The binder, a nanobody, covers a patch of a DUF4286 family protein from a Bacteroidales bacterium where beta strands run beside helices. The strands offer open backbone for hydrogen bonding, and the helices present a mix of hydrophobic, polar and charged side chains.

Target sequence: MLLVNTTYHVAAQSETVWTEWVKQMYIPAVTDSALLVNPKLFRLLVDEEPETKHYALQFEVADLETLEAWFEATGKTLQHSMGQVFKEEVLGFTTLMEQQPL

Starting nanobody: QVQLQESGGGLVQAGGSLRLSCAASGRLHPGAPMGWFRQAPGKEREFVAAINPGIGYIKYVDSVKGRFTISRDNSKNTVYLEMNSLKPEDTAVYYCGAVKSDSLFIRRESDYDYWGQGTQVTVSS

All structures here are modeled, so every effect on binding is a prediction and not a measurement. Numbering is sequential along each chain. Each mutant is compared with the parent sequence, the best design so far, and only gains carry forward.

## Gly54Arg and Phe105Leu

Swapping Gly54Arg in CDR2 and Phe105Leu in CDR3 gives a large predicted loss. In the parent sequence, Gly54 forms a backbone hydrogen bond with target Leu96, and Phe105 lies against target Leu64, Leu67, Glu68 and Phe71. The mutant cannot be placed reliably. Arginine may crowd the strand or leucine may underfill the helical patch, but neither swap is isolated.

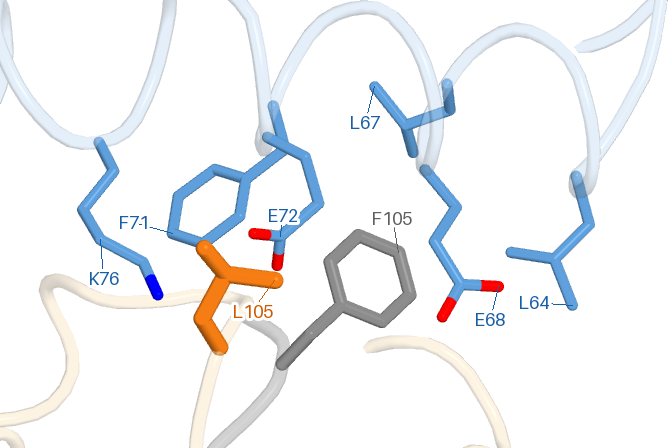
Phe105Leu laid onto the parent pose near target Leu64, Leu67, Glu68 and Phe71, with the old side chain gray, the new one orange and target residues blue. The close-ups each come from a single predicted structure, whose polar contacts are dashed; a bond that most other predictions lack is treated as absent in the text.

## Ser101Val

Ser101Val in CDR3 is computed to be unfavorable. Serine touches target Leu91 and hydrogen-bonds to the backbone of target Gly92, while valine holds no consistent contact. The missing hydroxyl is a likely cause.

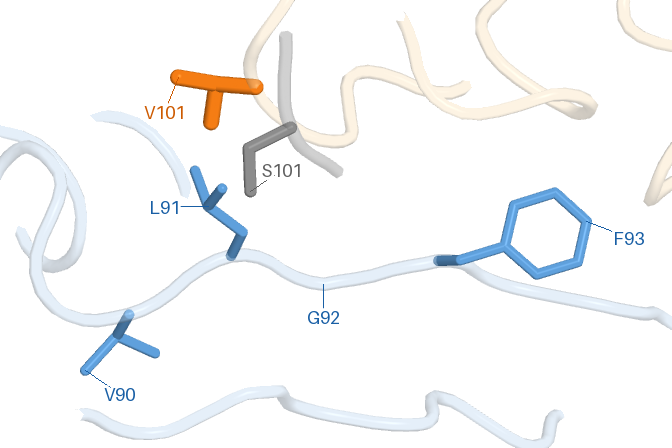
Ser101Val beside target Val90, Leu91, Gly92 and Phe93.

## Asp102Asn

The CDR3 swap Asp102Asn is predicted to be harmless, with no gain, so Asp102 stays. Aspartate hydrogen-bonds to target Gln79 and Thr94 and pairs its backbone with target Gly92. Asparagine keeps that pairing and rests against Gln79. It adds a bond to the Gly92 backbone, which may offset those it loses.

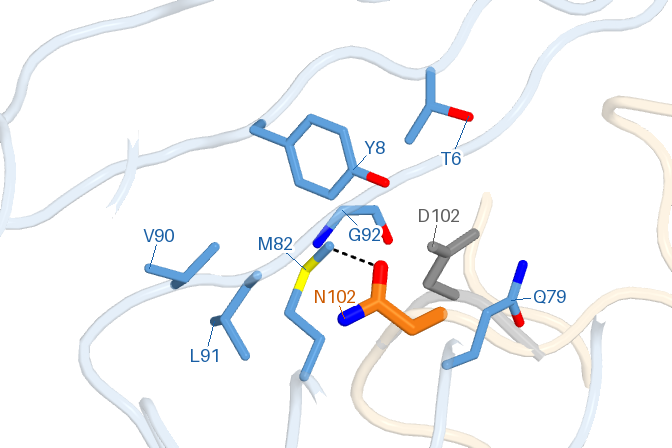
Asp102Asn among target Thr6, Tyr8, Gln79 and Gly92.

## Asp111Asn

Asp111Asn, later in CDR3, is predicted to be very harmful. Aspartate forms a salt bridge with target Lys76, and with the neutral amide no dependable pose emerges. The side chains are similar in size, which suggests that charge matters here.

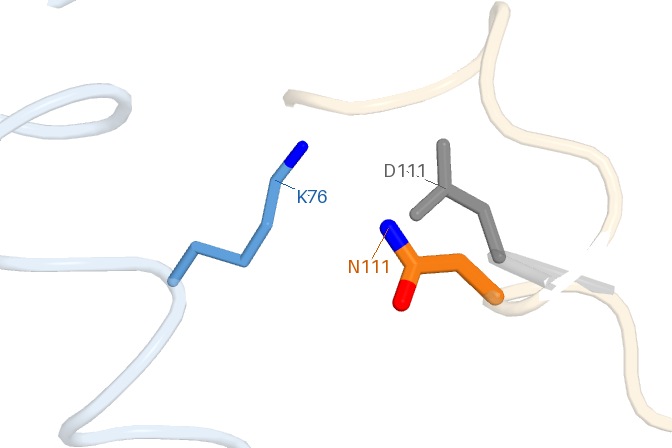
Asp111Asn laid onto the parent pose, next to target Lys76.

## Asp111Ser

A large predicted loss follows Asp111Ser. Serine cannot form the salt bridge with target Lys76 either, and the binder's placement is again uncertain. Both neutral replacements point to a need for the acid in this parent sequence.

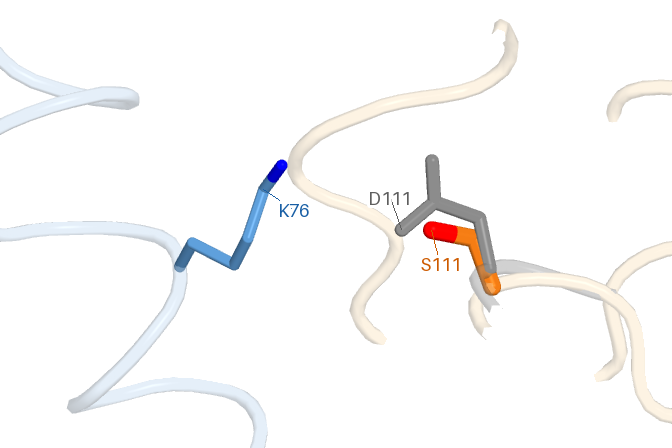
Asp111Ser superimposed on the parent pose, with target Lys76.

## Lys100Arg

Lys100Arg in CDR3 is computed to be neutral and is not kept. Lysine lies against target Glu88 and forms a salt bridge with it, whereas arginine leans on target Leu91. That bridge therefore seems replaceable.

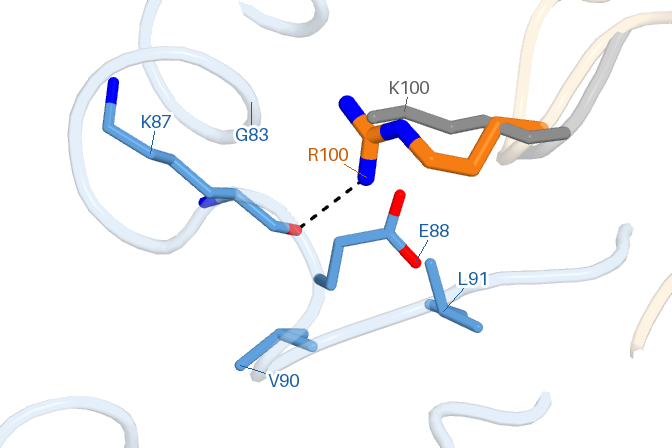
Lys100Arg near target Lys87, Glu88 and Leu91.

## Ile55Val and Leu104Phe

Together, Ile55Val in CDR2 and Leu104Phe in CDR3 are computed to be strongly unfavorable. Ile55 originally contacts target Thr94 and Leu96, and Leu104 meets target Phe71 and Thr94. The mutant finds no convincing pose. Valine may leave a gap or phenylalanine may be too bulky, but their effects cannot be separated.

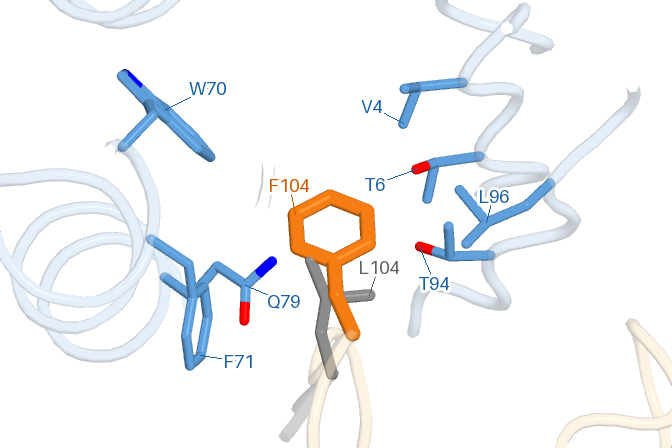
Leu104Phe among target Trp70, Phe71, Gln79 and Thr94.

## Ser103Phe

Ser103Phe in CDR3 brings a predicted gain and enters the parent sequence. Serine only grazes target Phe71 and Gln79, while the ring packs against both and against target Lys76. Binder Leu104 also reaches target Leu67. The benefit probably comes from covering an aromatic ring and the hydrocarbon stems of the polar residues beside it.

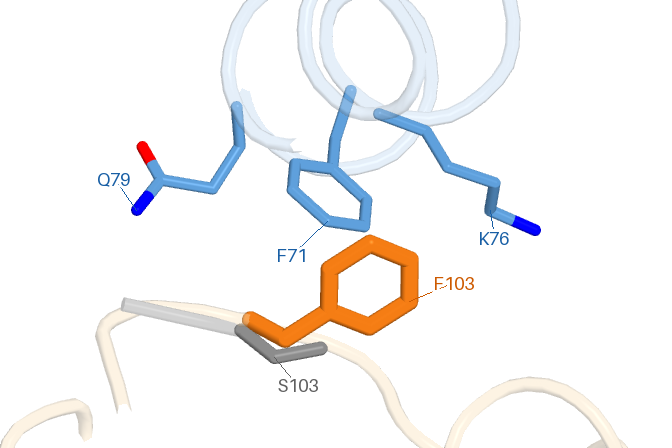
Ser103Phe with target Phe71, Lys76 and Gln79.

## His29Phe

His29Phe in CDR1 produces a large predicted loss. Histidine and phenylalanine both rest on target Phe93, so the contacts do not explain the result.

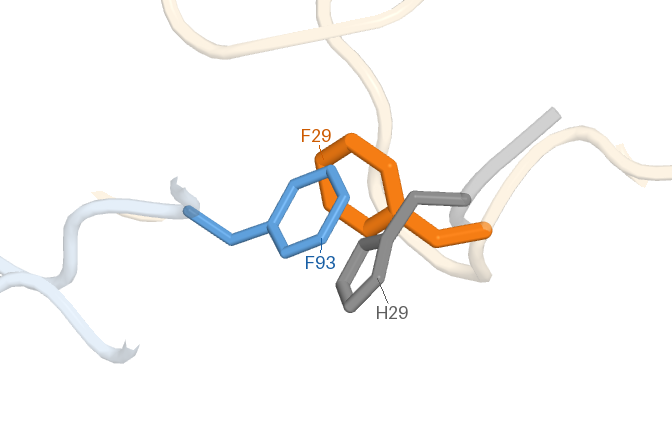
His29Phe beside target Phe93.

## Ile106Pro

Ile106Pro in CDR3 is predicted to be helpful and is carried forward. Neither residue makes a lasting target contact, but binder Lys100 gains packing against target Glu88, and the backbone of binder Leu104 gains a hydrogen bond to target Gln79. Proline restricts backbone rotation and may hold the loop in a shape that suits the site.

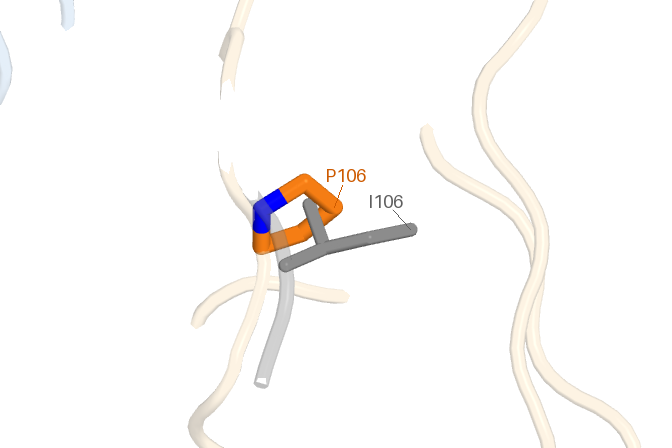
Ile106Pro, with no target residue close enough to be drawn.

## Ser101Ala and Phe103Leu

Combining Ser101Ala with Phe103Leu is predicted to be very harmful. Alanine loses serine's contacts with target Leu91 and Gly92, and leucine touches target Phe71 but not Lys76. Binder Asp102 loses its hydrogen bonds to target Gln79 and Gly92, and binder Leu104 its bond to Gln79. A regained salt bridge from binder Asp111 to target Lys76 does not compensate. Either swap, or both, may loosen the loop.

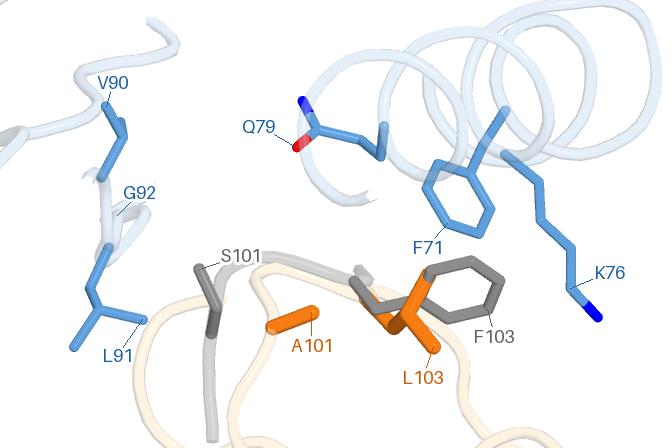
Ser101Ala and Phe103Leu with target Phe71, Lys76, Gln79, Leu91 and Gly92.

## Leu104Val

With Leu104Val, the predicted loss is large. Valine keeps the contacts with target Phe71 and Thr94 and the backbone bond to target Gln79, but no longer touches target Leu67, probably because it is too short. New contacts from binder Ile55 to target Thr95 and from binder Arg107 to target Glu68 do not make up the difference.

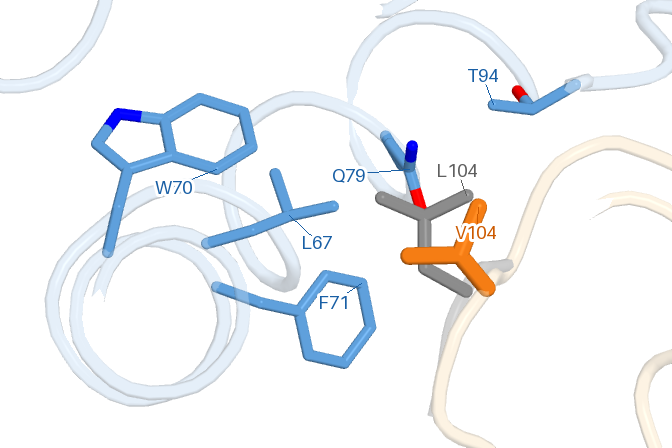
Leu104Val among target Leu67, Trp70, Phe71, Gln79 and Thr94.

## Leu104Thr

Leu104Thr is computed to be highly unfavorable. Threonine retains target Phe71 and the backbone bond to Gln79, but loses target Leu67 and Thr94. Binder Lys100 and Ser101 also lose contacts, although binder Asp102 now touches target Phe93. Like valine, threonine is short and branches near the backbone, and its hydroxyl probably suits this largely hydrophobic spot poorly.

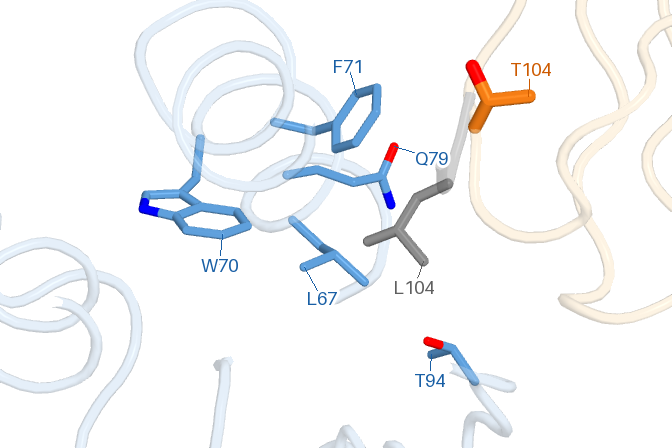
Leu104Thr with target Leu67, Trp70, Phe71, Gln79 and Thr94.

## Gly31Ile and Tyr57Arg

Gly31Ile in CDR1 and Tyr57Arg in CDR2 yield a predicted gain, and both join the parent sequence. Glycine has no stable contact, whereas isoleucine packs against target Phe93. Tyrosine only brushes target Glu68, whereas arginine forms a salt bridge with it. Binder Ile55 gives up its contact with target Thr94. Both new pairings make chemical sense, but neither swap can be credited alone.

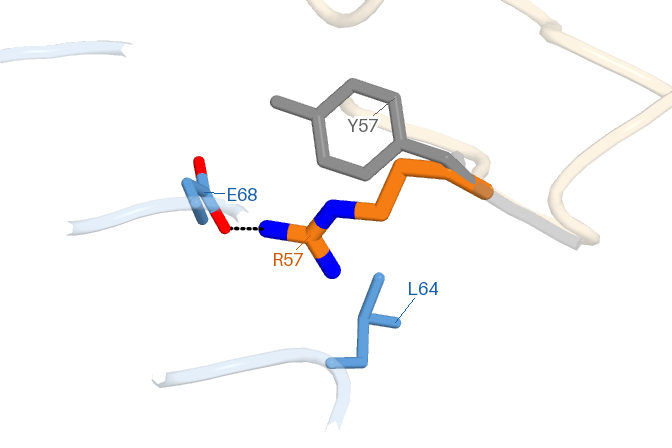
Tyr57Arg near target Leu64 and Glu68.

## Phe103Gly

Phe103Gly is a predicted loss. Packing against target Phe71 and Lys76 disappears. The glycine backbone bonds to target Gln79, but binder Asp102 and Leu104 lose their hydrogen bonds to that residue, with Asp102 merely touching it. The salt bridge from binder Asp111 to target Lys76 returns, yet apparently cannot replace the ring.

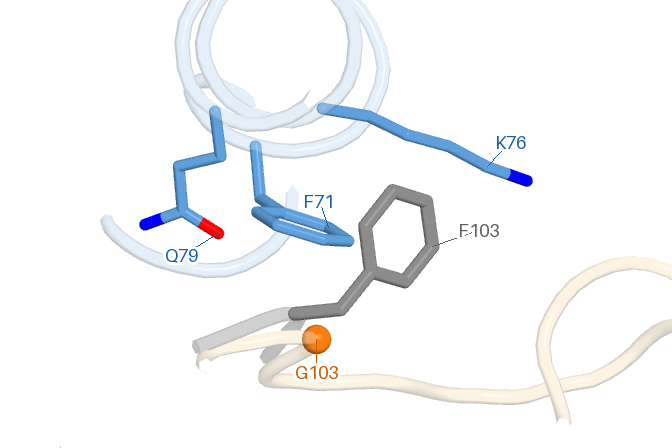
Phe103Gly beside target Phe71, Lys76 and Gln79.

## His29Phe and Ser110Asp

Pairing His29Phe with Ser110Asp in CDR3 leaves predicted binding about the same, and neither is kept. Where histidine touches only target Phe93, phenylalanine also reaches target His9, Leu91 and Gly92. Binder position 110 has no persistent contact in either form. Binder Asp102 adds target Thr6, and binder Phe103 adds target Gln79 and His80, but the wider footprint brings no evident benefit.

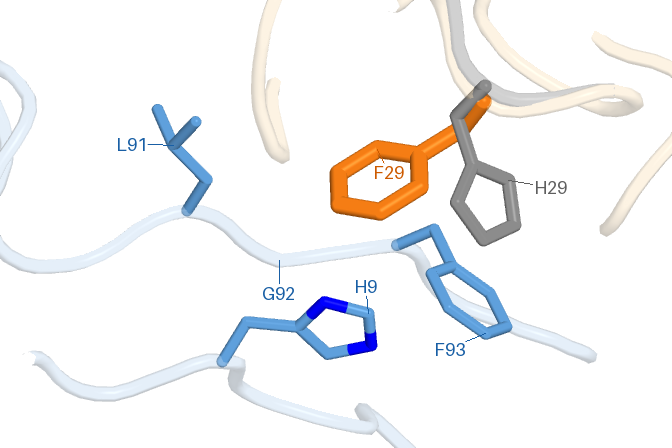
His29Phe with target His9, Leu91, Gly92 and Phe93.

## His29Phe on the current parent sequence

On its own, His29Phe is now predicted to be harmless, though not a gain, so His29 stays. The ring again extends from target Phe93 to His9, Leu91 and Gly92, and binder Asp102 touches target Thr6. Since this swap's earlier large loss, the parent sequence has acquired Pro106, Ile31 and Arg57. Nearby Ile31 may change how the ring sits, but no mutant isolates that effect.

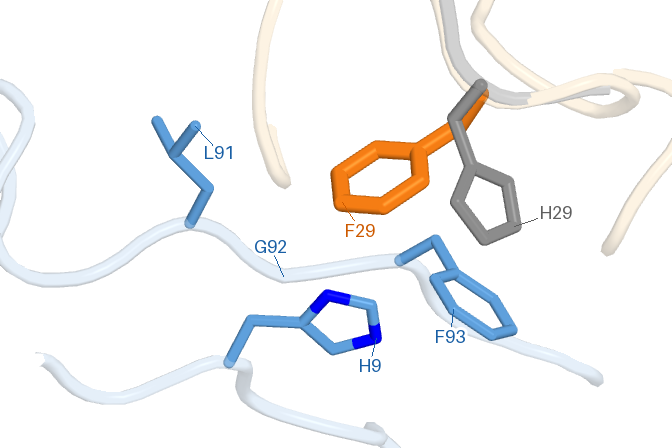
His29Phe alone, beside target His9, Leu91, Gly92 and Phe93.

## The final design

The best design carries Gly31Ile, Tyr57Arg, Ser103Phe and Ile106Pro. It shows a large predicted gain over the start, and its interface is modeled with confidence.

Final nanobody: QVQLQESGGGLVQAGGSLRLSCAASGRLHPIAPMGWFRQAPGKEREFVAAINPGIGRIKYVDSVKGRFTISRDNSKNTVYLEMNSLKPEDTAVYYCGAVKSDFLFPRRESDYDYWGQGTQVTVSS

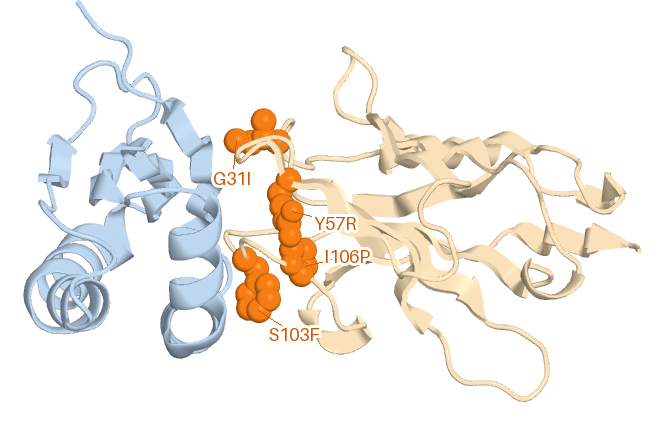
The final complex, with the target pale blue, the binder pale orange and the side chains that differ from the start as orange spheres.

## What this target wants

The predictions favor a CDR3 that joins strand hydrogen bonding to hydrophobic packing on the helices. At target Gly92, they favor serine at binder position 101 and aspartate or asparagine at 102. Around target Phe71, they favor an aromatic ring at binder position 103 and leucine at 104, with Phe105 alongside and Pro106 probably shaping the loop.

On the flanks, the favored design places His29 and Ile31 on target Phe93, Gly54 and Ile55 on target Leu96, and the positive Arg57 opposite target Glu68. Of these, all but His29 are tested only in paired swaps. Binder position 100 accepts lysine or arginine.

The predictions argue against removing the hydroxyl at binder position 101, stripping the ring from 103 or shortening 104. Neutralizing binder Asp111 is also risky, given the large losses in the starting design, even though its salt bridge is absent from the final interface. Phenylalanine at binder position 29 is neutral at best, even where it touches more of the target.